Biochemist: The target is a shikimate kinase from an unclassified Frankia, possibly just one domain of it, and the binder is a nanobody.

Target sequence: MTVVLVGRSGVGKSTTANVLAELTGRALVEVGDVVRSGAVQAGRSPLDHARQVIGSGDETHFVRRAIDEVRRRGPSVIVGPRLPAELAYLRRELPPVLAIGLLLPTAQRWARIARRSSAFDPAAQAVRDEIEENWGLARTLADCDWRISTVGSPRAVVVECLRHWSRFGASAAI

Starting binder: EVQLVESGGGVVQPGGSLRLSCVASRISVEDLLLAWYRQTPGNQRDWLATIVNGSITFYADSVKGRFTVSRDNAKNTVYLQMNSLRPEDTALYYCRDNFDNYWGQGTLVTVSS

The two are predicted to dock like this:
Amino acid sequence: MTVVLVGRSGVGKSTTANVLAELTGRALVEVGDVVRSGAVQAGRSPLDHARQVIGSGDETHFVRRAIDEVRRRGPSVIVGPRLPAELAYLRRELPPVLAIGLLLPTAQRWARIARRSSAFDPAAQAVRDEIEENWGLARTLADCDWRISTVGSPRAVVVECLRHWSRFGASAAI
Amino acid sequence: EVQLVESGGGVVQPGGSLRLSCVASRISVEDLLLAWYRQTPGNQRDWLATIVNGSITFYADSVKGRFTVSRDNAKNTVYLQMNSLRPEDTALYYCRDNFDNYWGQGTLVTVSS
Repeated sequence: MTVVLVGRSGVGKSTTANVLAELTGRALVEVGDVVRSGAVQAGRSPLDHARQVIGSGDETHFVRRAIDEVRRRGPSVIVGPRLPAELAYLRRELPPVLAIGLLLPTAQRWARIARRSSAFDPAAQAVRDEIEENWGLARTLADCDWRISTVGSPRAVVVECLRHWSRFGASAAI
Repeated sequence: EVQLVESGGGVVQPGGSLRLSCVASRISVEDLLLAWYRQTPGNQRDWLATIVNGSITFYADSVKGRFTVSRDNAKNTVYLQMNSLRPEDTALYYCRDNFDNYWGQGTLVTVSS
């Protein structure tokens, strides 16, 4: 069983994914790490690299690499698909999939990003948010099995994810 | 300061049983995301089992069906019941709250013929 976390930058998805992986003995596979590694090789920023690859029509490039990592490392928590085609591909290749969307209003997401980086630039973040929306991130979030607000405590978010995980696993065992 | 204290380790023959305890102080175990781990010298800690909210449990494949995790809120204690023990279960056993990163000191289990 594969768990996939989807969410905008600053929503808390990496923190949530890391704790989930540790509490369930799963590997953690970040699509963002695949993007960053490819960006270094291409000599581009991560965002520019992702735009180039997706714009060329290869919408599953990054998740194909993430799947290779899952097959090497075993059962995993996958974090960071953005596109509807990415989630659909994961559901086809790694069934069964539990997909959880993490939600946080823009002002709160930006506040969290700003607290972590003195280099926070709201104009640059707005451009990034728009690019991700043009990729269909809102649709990808709608296509998740569950959506969880991260307004509350990070602990409460993890507990809610584990509740859905437990119920999904029990249903699959039938 | 929050502390987790493991106990119940000992020497047992293969096929035997032990129950480990993890007692929390200064926080309710109901508020912990508590997991059991074990470690042999020179190796990374292996995750074994997790309990959340006293009824949501997860188990590693290596122990599923042999180990059971449970909670007693009145005693502020989490238990790991270990049945059908094997020599490869010999390790130092830890409980941990993975979210706030509280570790116990460990309790030694030795399974030897």

Numbering runs sequentially along each chain, without an antibody scheme. Where is the site?

Structural biologist: Mostly on helices, in the target stretches V19 to G25 and P154 to S166, where nonpolar side chains lie alongside charged E22 and R155. All structures here are computed, and so is every judgment of stronger, weaker or unchanged binding.

Biochemist: The first round is D97->S in the binder's CDR3, where the aspartate forms a salt bridge with target R155. Does the binder hold on any differently?

Structural biologist: Yes, it is predicted to hold on better, although S97 makes no lasting contact. Binder D100 also pairs with R155, so D97 may have been crowding in surplus negative charge. This becomes the working design.

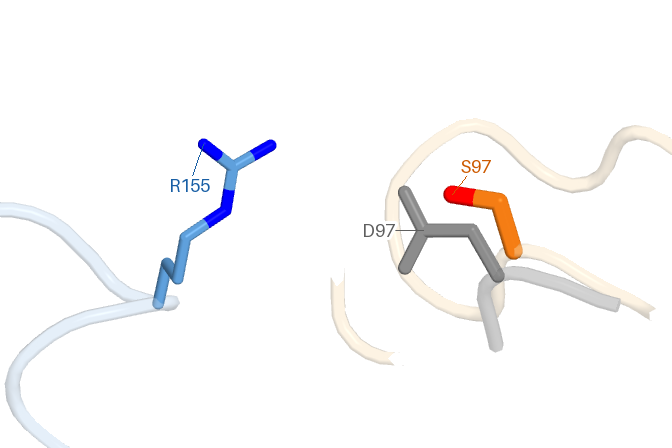
D97->S near target R155, with the old side chain gray, the new one orange and target residues blue. Here and below, any dashes link polar atoms that lie close in one sampled model; the description keeps to bonds found in a majority of the models.

Biochemist: What's the verdict on N53->V in CDR2? The asparagine only grazes target V159.

Structural biologist: Unfavourable, with weaker predicted binding. The valine brushes target R163 instead, and such faint contacts don't explain the drop. N53 stays.

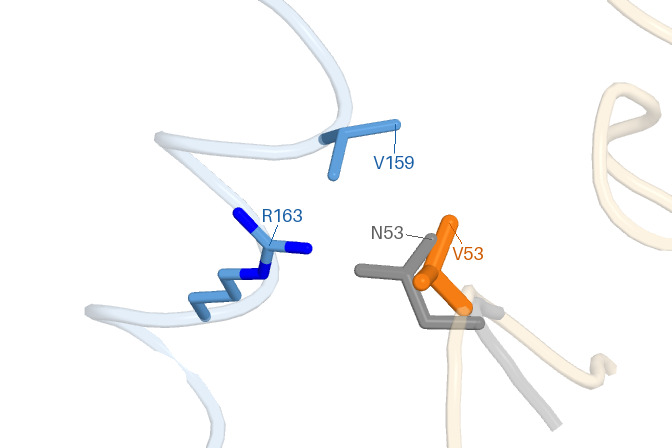
N53->V with target V159 and R163.

Biochemist: Next is D100->E, at CDR3's remaining salt bridge to target R155. Better, worse or tie?

Structural biologist: Better, by prediction. The bridge persists, and binder V52 gains contact with target L162. Glutamate's extra methylene probably lets the charges meet more comfortably. E100 joins the working design.

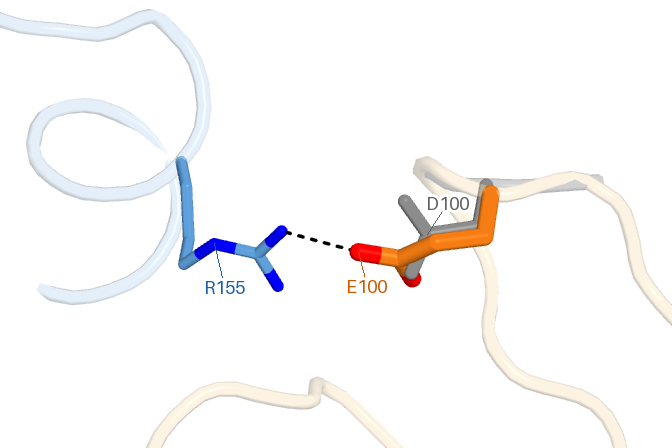
D100->E with target R155.

Biochemist: Say we engineer E100->Y, replacing that bridging glutamate. Gain, loss or no real change?

Structural biologist: A predicted loss. Tyrosine finds no stable hold on the target, and its neutral ring apparently cannot replace the charge pairing. E100 remains.

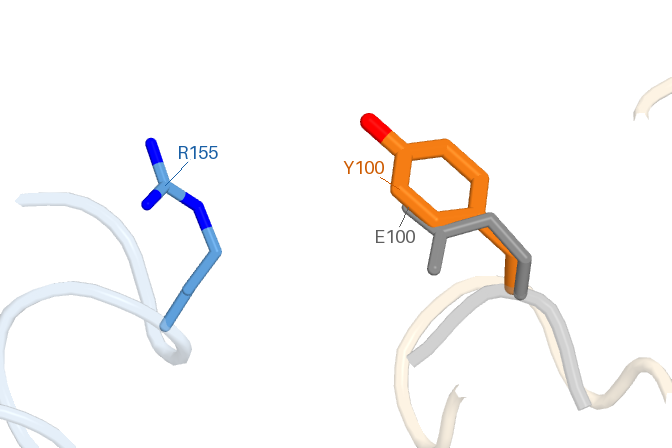
E100->Y with target R155.

Biochemist: Now D31->E, N98->V and E100->D together. In CDR1, D31's backbone hydrogen-bonds to target R155, which E100 also bridges. N98 lies against target V19 and L23 and hydrogen-bonds to E22. Is binding better or worse than in the working design?

Structural biologist: Neither; modelled binding is about equal, so none is kept. E31 retains the backbone bond, V98 keeps only the nonpolar contacts, and D100 disengages. Binder Y37 shifts its hydrogen bond from E22's backbone to its side chain, while W47 loses one to L23's backbone. The tie could hide offsetting effects.

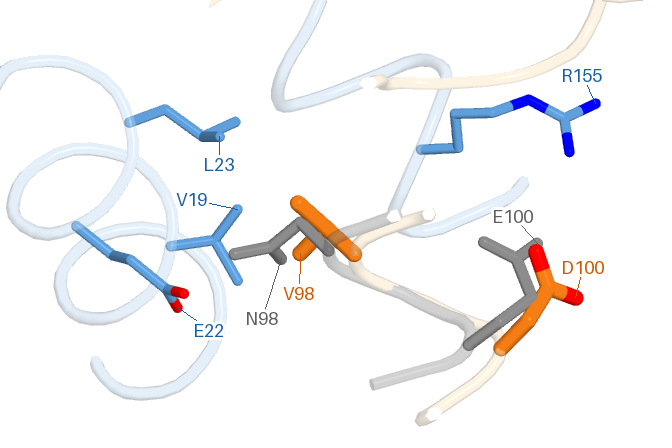
N98->V and E100->D with target V19, E22, L23 and R155.

Biochemist: If E100->F replaces the glutamate paired with target R155, does the grip change?

Structural biologist: Yes, it loosens in the prediction. F100 has no steady partner, though binder E30's backbone gains a hydrogen bond to R155. As with tyrosine, the missing charge is the likely cause, and E100 stays.

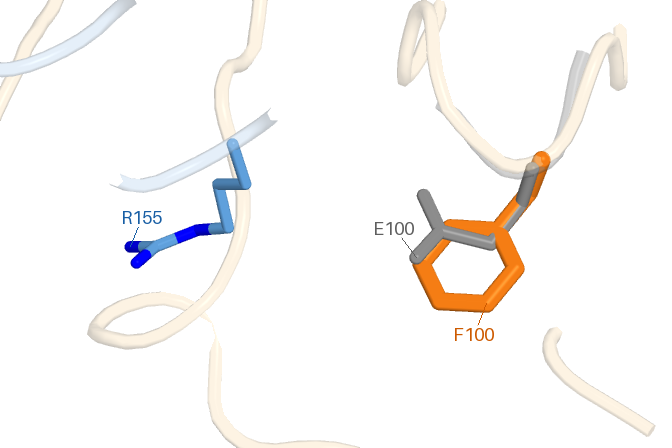
E100->F with target R155.

Biochemist: And the verdict on E100->R, at the same salt bridge?

Structural biologist: Unfavourable: computed binding weakens. R100 doesn't engage the target, and binder L33 loses contact with target V159. A positive side chain would be expected to repel R155, so this too points to an acid here. The substitution is dropped.

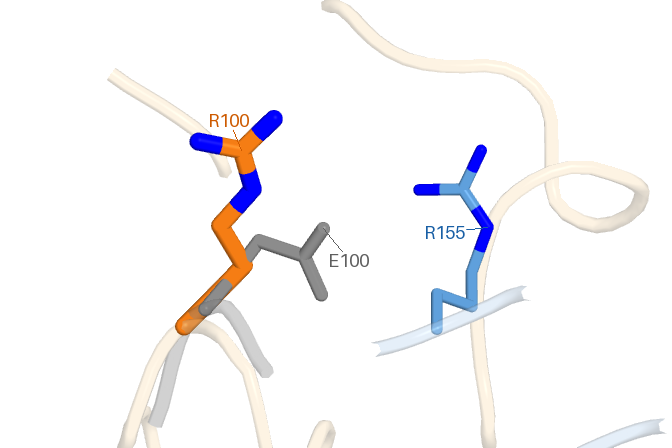
E100->R with target R155.

Biochemist: How would you tag R96->L? This CDR3 arginine forms a salt bridge with target E22.

Structural biologist: Far worse, as predicted binding goes. Leucine rests against E22 but cannot pair with its charge. Binder R45 takes up a bridge to E22, while L33 and F58 lose contact with target V159 and T24, respectively. A greasy side chain probably suits this acidic spot poorly. R96 stays.

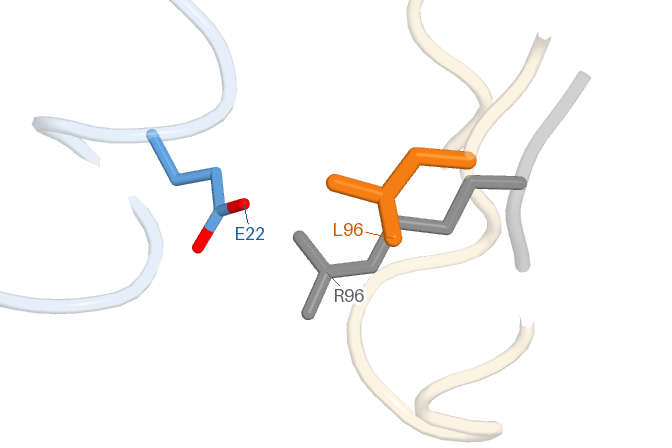
R96->L with target E22.

Biochemist: Suppose we combine D31->T, G54->E and N98->S. D31 has its backbone bond to target R155, G54 has no regular partner, and N98 contacts target V19, L23 and E22. Gain or loss?

Structural biologist: A predicted gain, and all three enter the working design. T31 keeps the backbone bond, and E54 stays clear of the target. S98 gives up V19 and L23 but still hydrogen-bonds to E22. Binder Y37 now bonds to E22's side chain, and R96 nestles against it too. A snugger polar cluster may be the reason, but no single substitution can take the credit.

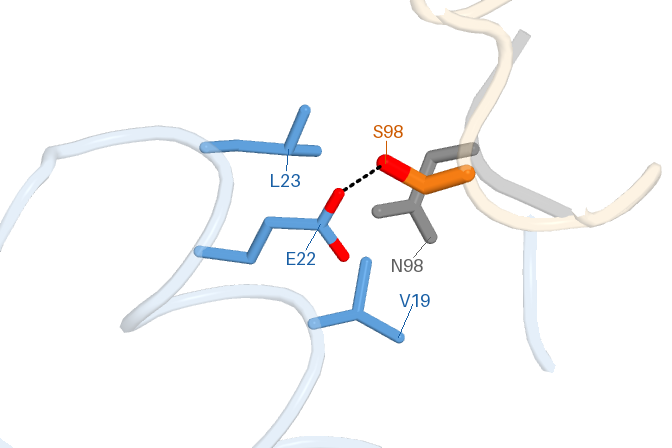
N98->S with target V19, E22 and L23.

Biochemist: Next come L32->I, I56->H and R96->N. L32 skims target R155, I56 leans on R163 and S166, and R96 bridges E22. Do they leave binding better or worse?

Structural biologist: Much worse, the prediction says, and none is kept. I32 still skims R155, H56 keeps only S166, and N96 lets go of the target. Losing the E22 pairing is a plausible cause, given the leucine result, but this round doesn't isolate it.

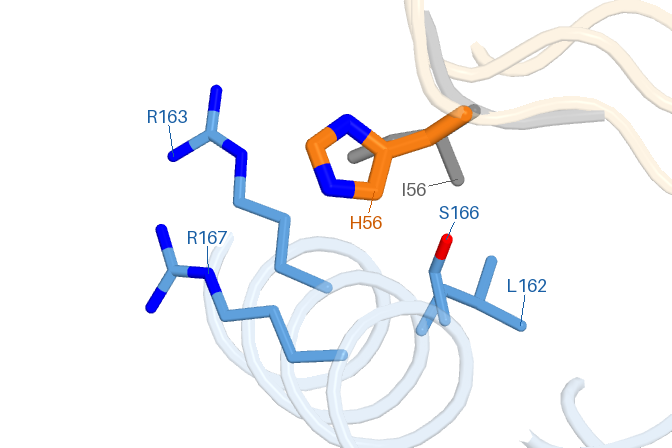
I56->H with target L162, R163, S166 and R167.

Biochemist: F99 in CDR3 sits against target V19, P154, R155 and V158. With F99->N, does the binder hold differently?

Structural biologist: Yes, its modelled hold is weaker. Asparagine keeps none of those contacts, and binder R96 sits less closely against E22, although S98 picks up L23. A small polar side chain presumably cannot cover this largely nonpolar patch as the ring does. F99 stays.

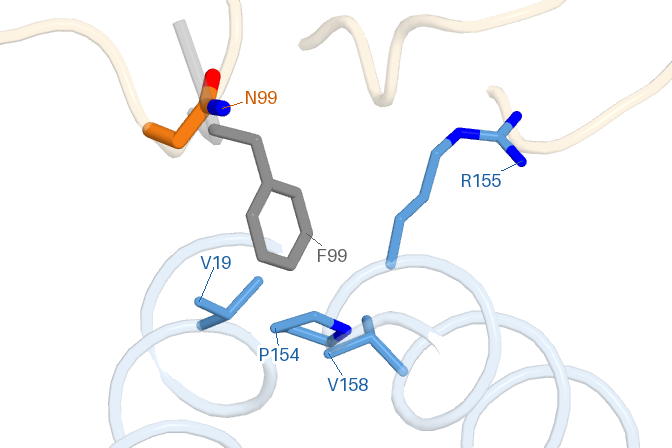
F99->N with target V19, P154, R155 and V158.

Biochemist: What's the verdict on T31->K, where the binder's backbone bonds to target R155?

Structural biologist: Neutral, with predicted binding essentially unchanged. Lysine keeps the bond, which runs through the main chain and so probably depends little on side-chain charge. The working design retains T31.

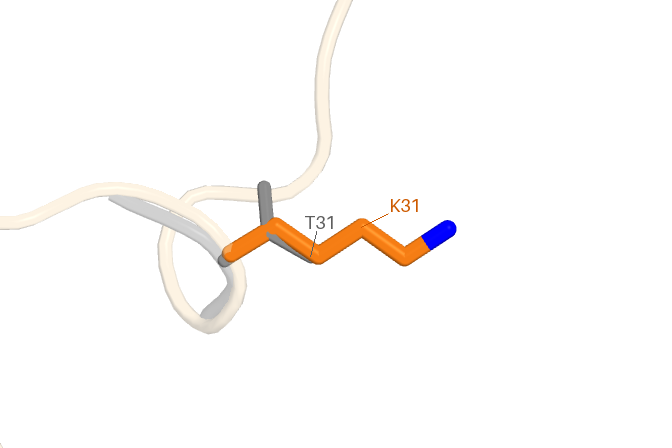
T31->K, with no target residue near enough to be drawn.

Biochemist: Take L33->F, T50->I and S98->H together. L33 touches target L23, V158 and V159. T50 touches L23 and hydrogen-bonds to its backbone, and S98 hydrogen-bonds to E22. Better, worse or tie?

Structural biologist: Predicted to be far worse, so all are discarded. F33 trades V158 for R155. I50 and H98 still touch the target but lose those hydrogen bonds. Binder Y37 also loses its bond to E22, and V52 comes away from V159 and L162. Added bulk may disturb the fit while polar anchors disappear, though the blame can't be apportioned.

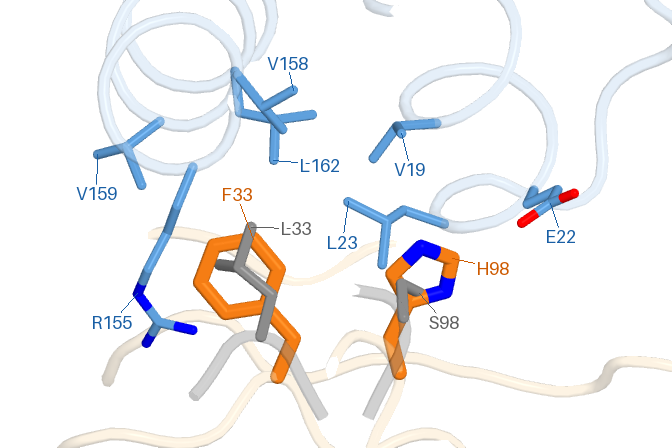
L33->F and S98->H with target V19, E22, L23, R155, V158 and V159.

Biochemist: Say we introduce T31->S, I56->V and R96->H. T31 has the backbone bond to target R155, I56 contacts R163 and S166, and R96 bridges E22. Any gain or loss?

Structural biologist: No real change in computed binding, so the working design stands. S31 keeps its bond, V56 keeps only S166, H96 just grazes E22, and binder S98 loses its hydrogen bond there. The contacts don't explain the tie, but it cautions against calling the R96 salt bridge indispensable.

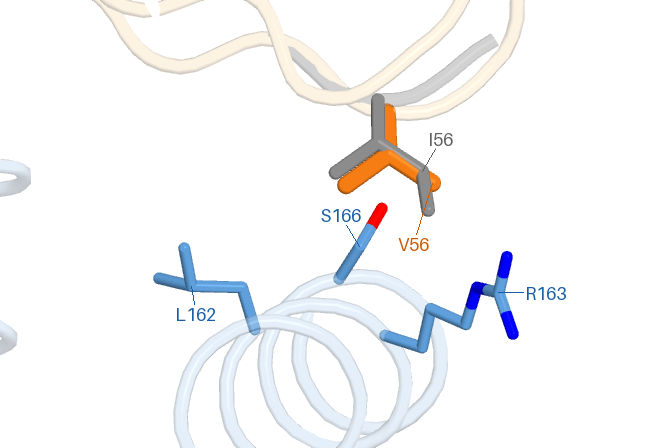
I56->V with target L162, R163 and S166.

Biochemist: Does T31->W, again at the backbone bond to target R155, leave binding better or worse?

Structural biologist: Worse in the prediction, even though the bond survives. The contacts offer no explanation; perhaps so large a ring disturbs CDR1. T31 stays.

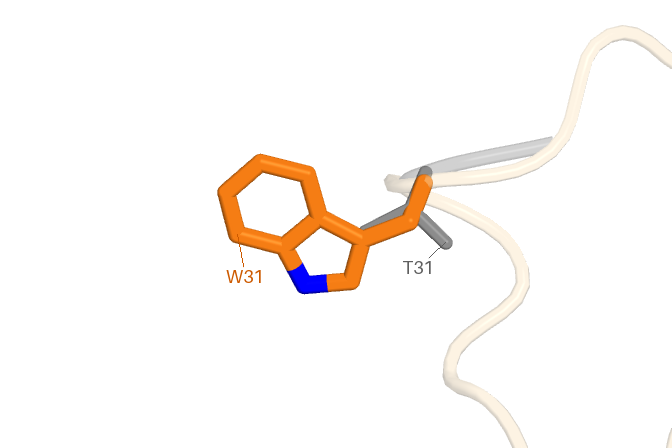
T31->W, with no target residue close enough to show.

Biochemist: F58 in CDR2 nestles among target T24, L162, W165 and S166. Does swapping in F58->W alter the hold?

Structural biologist: Yes, the predicted hold is far weaker. Tryptophan keeps T24, L162 and W165 but loses S166, while binder Y37 settles against E22. That modest shift hardly accounts for so large a drop, though the bigger ring may fit the hollow badly. F58 remains.

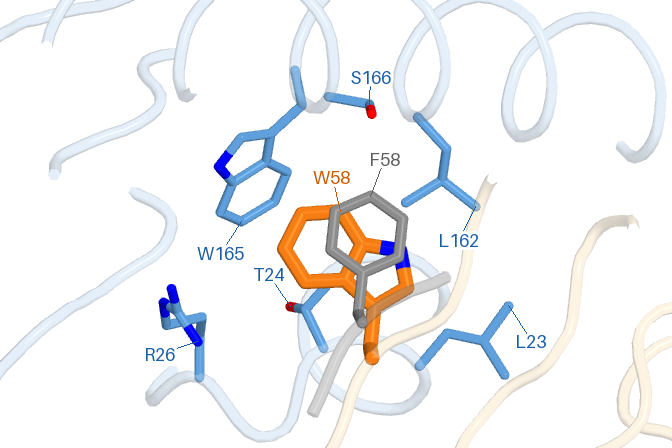
F58->W with target T24, L162, W165 and S166.

Biochemist: And the verdict on F58->P, replacing the ring in that same hollow?

Structural biologist: Unfavourable, with weaker modelled binding, so F58 is kept. Proline reaches only W165. Binder I56 picks up target L162, but Y37 loses its bond to E22. Proline probably underfills the space and may constrain the backbone, so phenylalanine seems the best fit of those tried.

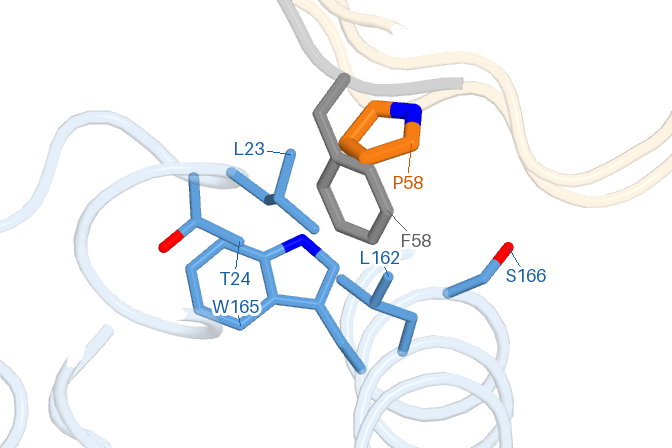
F58->P with target T24, L162, W165 and S166.

Biochemist: Which design comes out best overall?

Structural biologist: The one carrying D31->T, G54->E, D97->S, N98->S and D100->E. It is predicted to bind far better than the start, with a confidently modelled interface.

Final binder: EVQLVESGGGVVQPGGSLRLSCVASRISVETLLLAWYRQTPGNQRDWLATIVNESITFYADSVKGRFTVSRDNAKNTVYLQMNSLRPEDTALYYCRSSFENYWGQGTLVTVSS

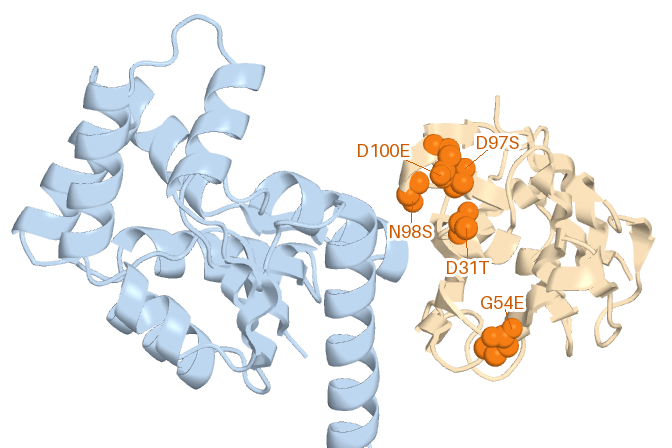
The final complex, with the target pale blue, the binder pale orange and side chains that differ from the start as orange spheres.

Biochemist: So what does this target want from a binder?

Structural biologist: The predictions favor nonpolar coverage of its helices, with matched charges alongside. Binder F99 covers target V19, P154 and V158, and F58 fits among T24, L162, W165 and S166. L33, W47, T50, V52 and I56 complete that surface, with W47 and T50 also hydrogen-bonding to the backbone of target L23.

For target R155, they favor glutamate at binder position 100, serine over aspartate at 97, and a backbone bond from 31, which accepts several side chains. For target E22, they favor a polar cluster of binder R96, Y37 and S98, although histidine at 96 is tolerated in one combination.

They argue against aromatic or positive residues at binder position 100, leucine at 96, asparagine at 99, valine at 53, tryptophan at 31, and either tryptophan or proline at 58.